# Fitting a minibinder to a hemerythrin-like protein

A phenylalanine sat on one of the target's helices, an aromatic ring in a site crowded with arginines. The target was a hemerythrin-like domain-containing protein from Rhodospirillales, and its partner was a helical minibinder of 63 residues.

Target sequence: MPMASPQTLSTGVRDIDRGTEGLCYVMGRLFEPGVECRRQLNGHCDRTACTRLAALTKFMDRTFRQQESLMAEAAYPHEDHHRREHWRIIEQLRHMRDANVCADLDRQVVREVVAQWVSEHIPECDRRLGNWALTRRVRDPGR

Starting binder: MTFDEIIEKFGIEYIRRFYASFTDDTTDGPEEQFLLLAGAIMQLTGEPVEDAVIERLLAKVNA

Here is the predicted structure of the unmutated complex.
């Protein structure tokens, strides 16, 4: 029989999983080997306003806002901790931007921070939220 | 999904508003716009979409 391998990124809650899929897709586009920044190809990158890092930060922030709305709707008891974890990664990204980090020229640094966040956050925070949401469905059938 | 399928299923006005929720419209350069729209479309469709379709959608959103 196929092994029961847990999917490391999937929670089983569609709205959460769609956000995670979008984030993984954007990260894949940014950190894929051989993908060069379009600003560098035009010779205009000054490293003081990395558009890739800005895009990643904006995408994550918006995805987190949707997840936080779901937490509020579900009356999730650990919402404050989960929100603080979201805020922490956004602040890390903003700090890197303020330090003139370039997601293309310094991509290993940016990739390590985001990948570590995803590998730690999803099992700790997002699965707990998903389990809470699924447990509510079982206790309140038809709602 | 093709460009026509995406427009038929979601409509250009919904796509424009959804994309705007990811961006600070006034300062985004072409790379940022492409990545944000591509990610947004991935969330909507649940599947990757060809770059040419994203470029075409981006032109419509900015029109």
């Amino acid at each position: 029989m196929p092994m029961a391998s847990p999917q490391t990124l999937s929670t089983g809650v569609r709205d959460i999983d769609r956000g995670t899929e979008g984030l993984c897709y954007v990260m894949g586009r940014l950190f894929e080997p051989g993908v060069e920044c379009r600003r560098q190809l035009n010779g205009h990158c000054d490293r003081t306003a990395c558009t890739r890092l800005a895009a990643l930060t904006k995408f994550m922030d918006r995805t987190f806002r949707q997840q936080e709305s779901l937490m509020a709707e579900a009356a999730y008891p650990h919402e404050d901790h989960h929100r603080r974890e979201h805020w922490r990664i956004i602040e890390q990204l903003r700090h890197m931007r303020d330090a003139n980090v370039c997601a293309d020229l310094d991509r290993q640094v940016v990739r390590e921070v985001v990948a570590q966040w995803v590998s730690e956050h999803i099992p700790e925070c997002d699965r707990r939220l998903g389990n809470w949401a699924l447990t509510r469905r079982v206790r309140d059938p038809g709602r | 999904m093709t460009f026509d399928e995406i427009i038929e299923k979601f409509g250009i006005e919904y796509i424009r508003r959804f994309y705007a929720s990811f961006t600070d419209d006034t300062t985004d350069g072409p790379e940022e716009q492409f990545l944000l729209l591509a990610g947004a479309i991935m969330q909507l469709t649940g599947e990757p979409v060809e770059d040419a379709v994203i470029e075409r959608l981006l032109a419509k959103v900015n029109a």

That phenylalanine was the target's F59, and the binder's second and third helices both rested against it. A script made one replacement at a time, always in the best binder so far, the working design. Every structure and every effect on binding came from computation, not measurement.

## F22M

The binder's F22, in helix 2, lay against the target's F59 and R62. With F22M applied, predicted binding was reduced. Methionine reached both partners, but binder Q43 lost touch with target F59 and T63. The flat ring probably supported this patch better than a flexible chain.

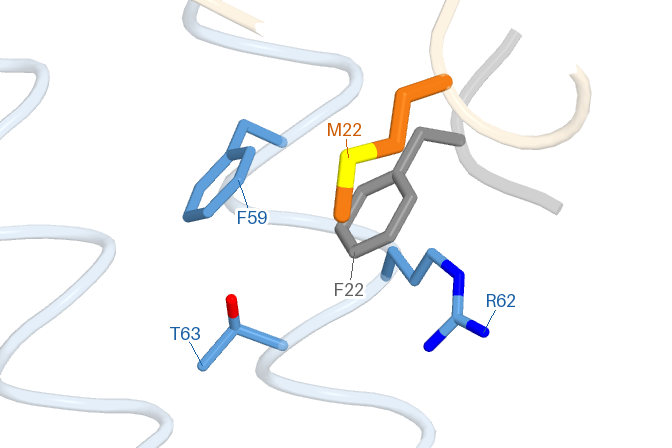
F22M, with the old side chain in gray, the new one in orange, and target F59, R62 and T63 in blue. Here and below, any dashes link polar atoms that lie close in one sampled model; only those that persist from model to model count as bonds in the text.

## D51E

Over in helix 4, binder D51 formed a salt bridge with target R29. Predicted affinity for the D51E mutant went down. Glutamate only grazed R29, and binder F34 lost that arginine too. The charge was unchanged, so the extra length likely spoiled the geometry.

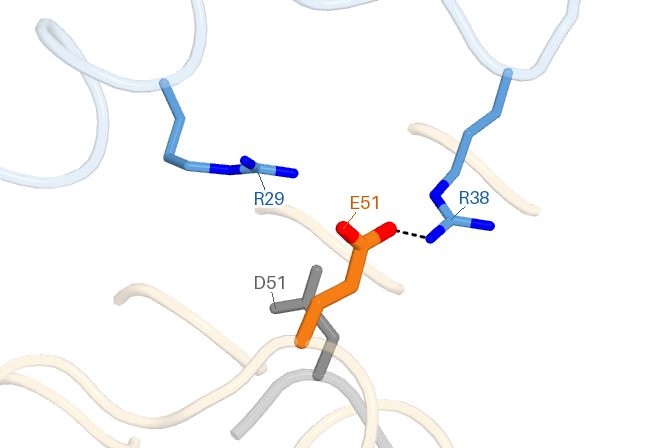
D51E beside target R29 and R38.

## L35K

Binder L35, in helix 3, nestled against target L30 and A55. As for L35K, it was modelled to bind far more loosely. No reliable pose emerged, leaving no contacts to interpret. Burying a charge among nonpolar groups is costly, which may explain the loss.

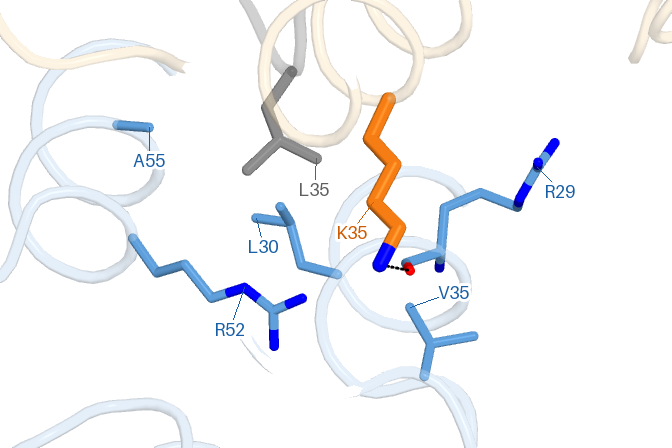
L35K with target R29, L30, V35, R52 and A55.

## Q43M

Binder Q43, further along helix 3, touched target G19 and F59 and hydrogen-bonded to T63, while its backbone bonded to R18. It was changed to methionine. The predicted outcome was an improvement, and Q43M entered the working design.

Methionine kept those partners but traded the T63 hydrogen bond for packing. Elsewhere, binder T27 gained a hydrogen bond to target K58. The surface beside F59 apparently preferred a long nonpolar chain to an amide.

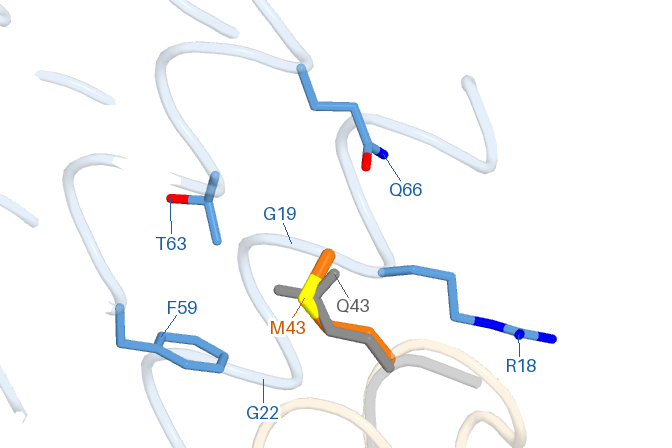
Q43M among target R18, G19, F59 and T63.

## A59E

The binder's A59, in helix 4, had no lasting contact with the target. With A59E applied, predicted binding was about maintained, and alanine stayed. Glutamate found no partner either, presumably because it lay too far away.

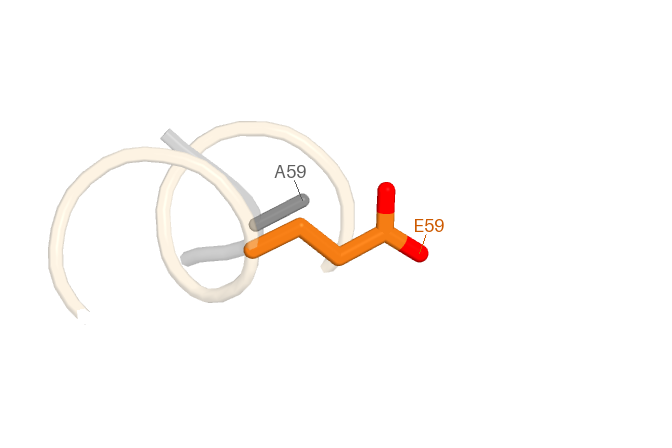
A59E, with no target residue near enough to draw.

## M43D

Binder M43 covered target G19, F59 and T63, with its backbone bonded to R18. Predicted affinity for M43D fell sharply. Aspartate kept the backbone bond and leaned on R18, but left the other partners. A short, charged side chain seemed poorly suited to that patch, even with an arginine nearby.

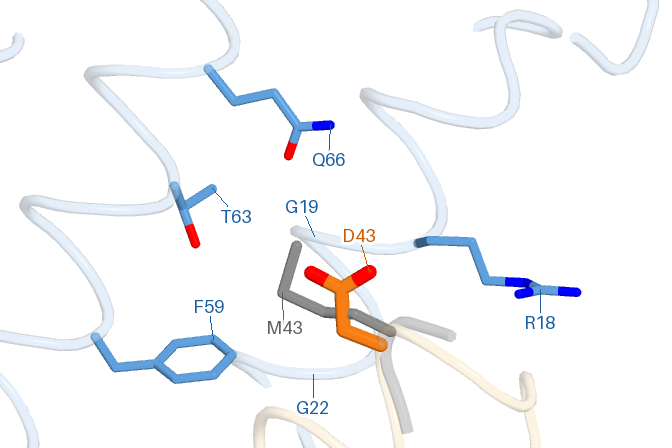
M43D with target R18, G19, F59 and T63.

## E32K

Binder E32, early in helix 3, rested on target A55. The E32K mutant was expected to bind much more loosely. Lysine touched target A54 and A55, but binder T27 and D28 lost their bonds to target K58. Adding positive charge to an already positive region probably unsettled that network.

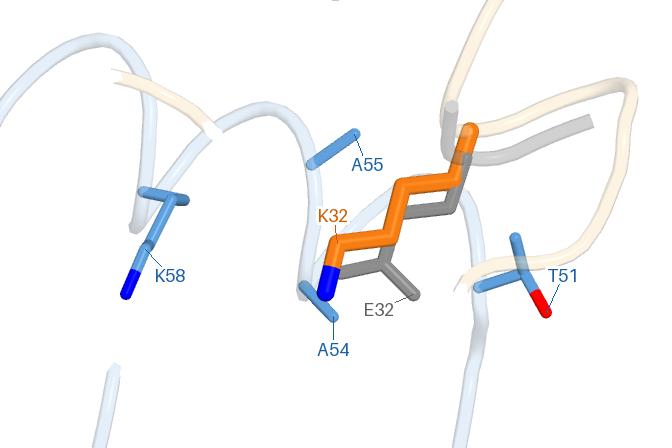
E32K near target T51, A54, A55 and K58.

## S21E

Binder S21, in helix 2, touched target R62 and hydrogen-bonded to it. Glutamate took its place, and the computed result was a decline. It did form a salt bridge with R62, while binder L35 lost target V26. Perhaps the bridge did not repay the cost of restraining a longer chain and stripping away its water.

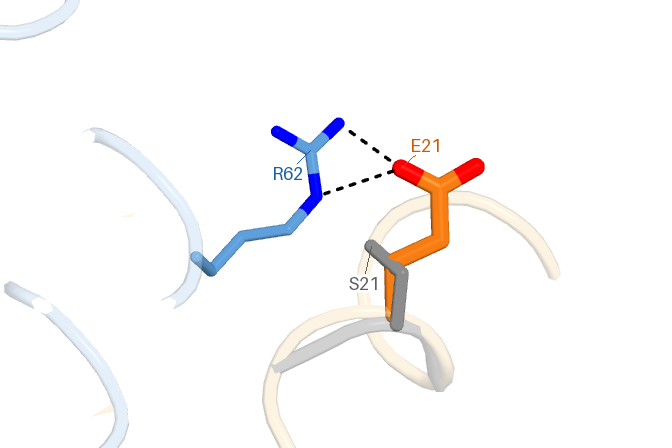
S21E beside target R62.

## L35V

In the working design, binder L35 contacted target V26, R29 and L30. With L35V applied, modelled binding held roughly steady, and leucine remained. Valine reached the same residues, suggesting that a smaller hydrophobic group could serve here.

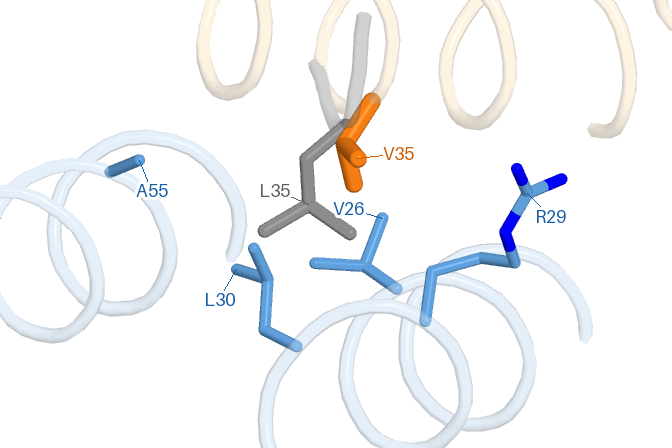
L35V with target V26, R29, L30 and A55.

## L35I

The same leucine, against target V26, R29 and L30, next became isoleucine. Predicted affinity stayed about the same, and the replacement was not kept. Isoleucine held V26 and L30 and exchanged R29 for target A55. Nonpolar character seemed to matter more than branching.

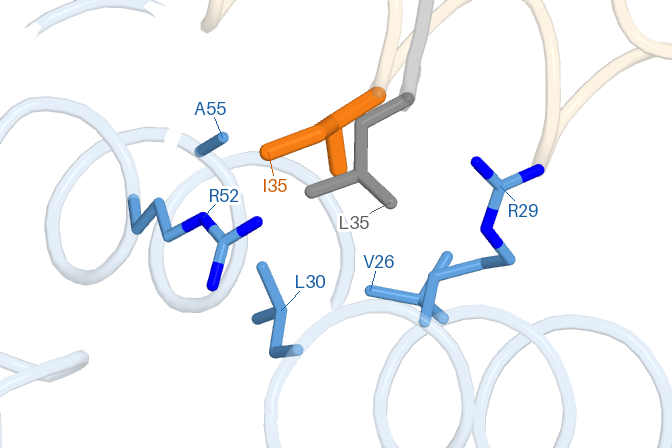
L35I among target V26, R29, L30, R52 and A55.

## F34D

Binder F34, in helix 3, lay against target R29. As for F34D, it was predicted to bind much like the working design, which stood unchanged. Aspartate made a salt bridge with R29, and binder A38 also came into contact with it. These gains plausibly offset the missing ring.

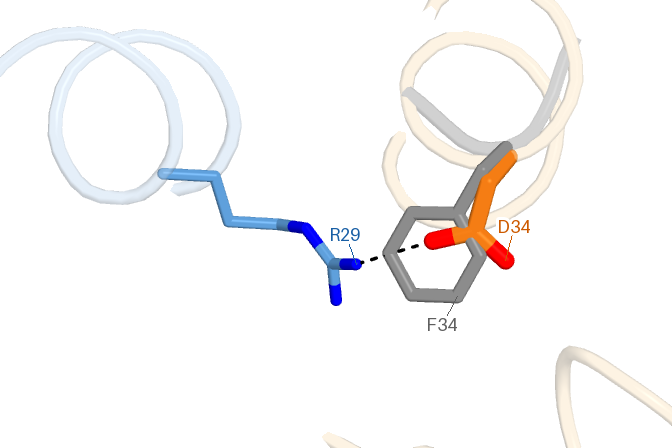
F34D beside target R29.

## L36W

Binder L36, in helix 3, sat against target A55 and F59. It was replaced with tryptophan, and the predicted outcome was a steep decline. The mutant could not be placed with confidence. The bulky indole may simply have lacked room between the helices.

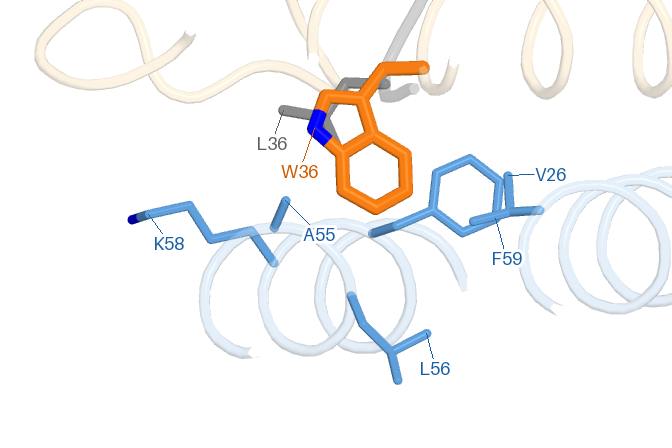
L36W with target V26, A55, L56, K58 and F59.

## M43N

Back at binder M43, the side chain spanned target G19, F59 and T63. With M43N applied, computed binding was weakened. Asparagine retained only the backbone bond to target R18. Both short polar replacements had now lost a patch that glutamine and methionine could touch, so reach probably mattered.

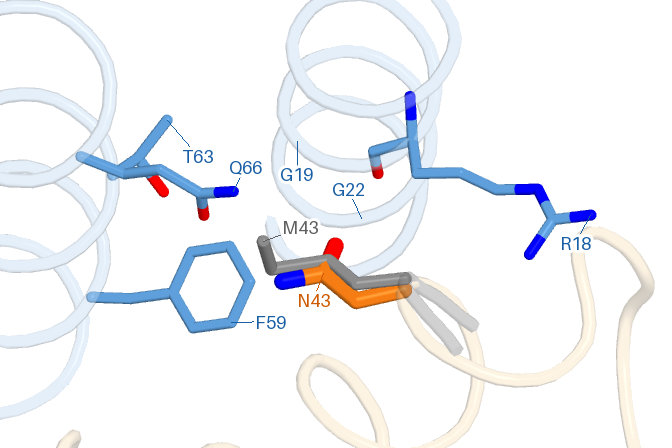
M43N near target R18, G19, F59 and T63.

## G29D

Binder G29, in the loop before helix 3, had no regular partner on the target. Predicted affinity for G29D went up, and it joined Q43M in the working design.

Aspartate formed a salt bridge with target R39 and a hydrogen bond with target T51. Around target K58, binder T26 gained a hydrogen bond while binder D28 lost its salt bridge. The likely benefit was a new anchor for the loop, with a charge that complemented the target.

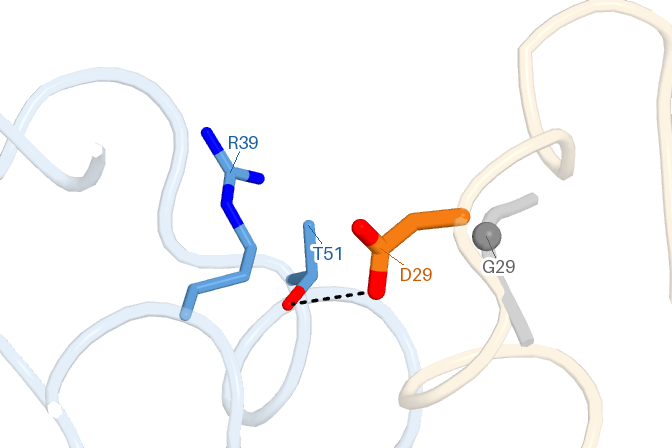
G29D beside target R39 and T51.

## A38R

Binder A38, in helix 3, just brushed target Y25. The A38R mutant was modelled to bind more loosely. Arginine hydrogen-bonded to Y25 and pressed against it, but also came close to target R29. Repulsion between the like charges probably outweighed the added contacts.

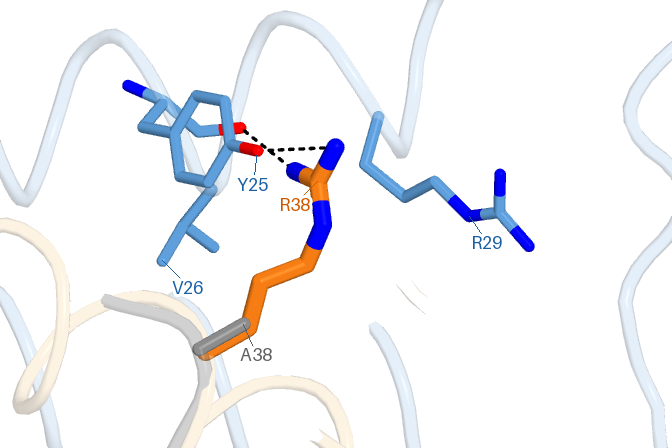
A38R with target Y25, V26 and R29.

## E32D

By now, binder E32 touched target A55 and formed a salt bridge with target K58. It was shortened to aspartate, and predicted binding declined. Aspartate met target T51, R52 and A55 but no longer K58, and binder D29 lost its packing against T51. This position seemed to need glutamate's length as well as its charge.

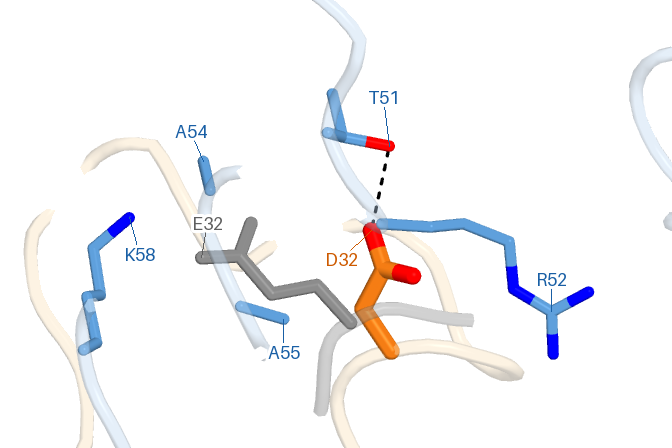
E32D among target T51, R52, A55 and K58.

## A38T

Binder A38 still made only glancing contact with target Y25. With A38T applied, predicted binding was essentially maintained, so alanine stayed. Threonine and binder P48 both settled against Y25, but the contacts did not explain why this brought no gain.

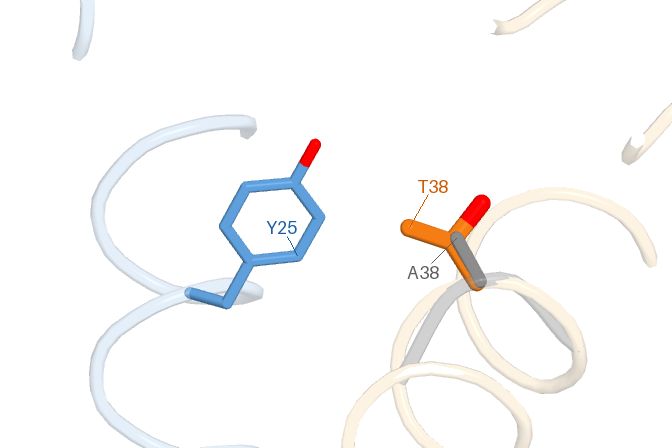
A38T beside target Y25.

## Q43M and G29D together

The best design overall carried Q43M and G29D. It was predicted to bind far better than the starting binder, and its interface was modelled with confidence.

Final binder: MTFDEIIEKFGIEYIRRFYASFTDDTTDDPEEQFLLLAGAIMMLTGEPVEDAVIERLLAKVNA

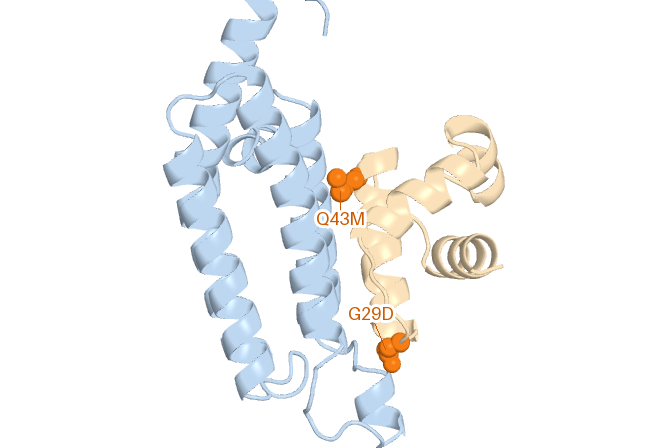
The final complex, with the target in pale blue, the binder in pale orange, and binder D29 and M43 as orange spheres.

So what did this target want? The predictions favored a nonpolar core around target F59, A55 and L30. On the binder, that meant an aromatic ring at 22, leucine, valine or isoleucine at 35, leucine at 36, and methionine's long chain at 43. Binder M42 on target Y25 and the L44 backbone bond to target R18 extended the interface, though neither residue was varied.

Around that core, the predictions favored acids of matching length: binder D29 for target R39, binder E32 for target K58, and binder D51 for target R29. Serine suited binder position 21 better than glutamate, while positions 34 and 59 tolerated acids and 38 tolerated threonine.

The predictions argued against lysine at binder positions 32 or 35, tryptophan at 36, short polar chains at 43, and arginine at 38. They favored a binder that covered the nonpolar patch without crowding it and set its acids within comfortable reach of the positive rim.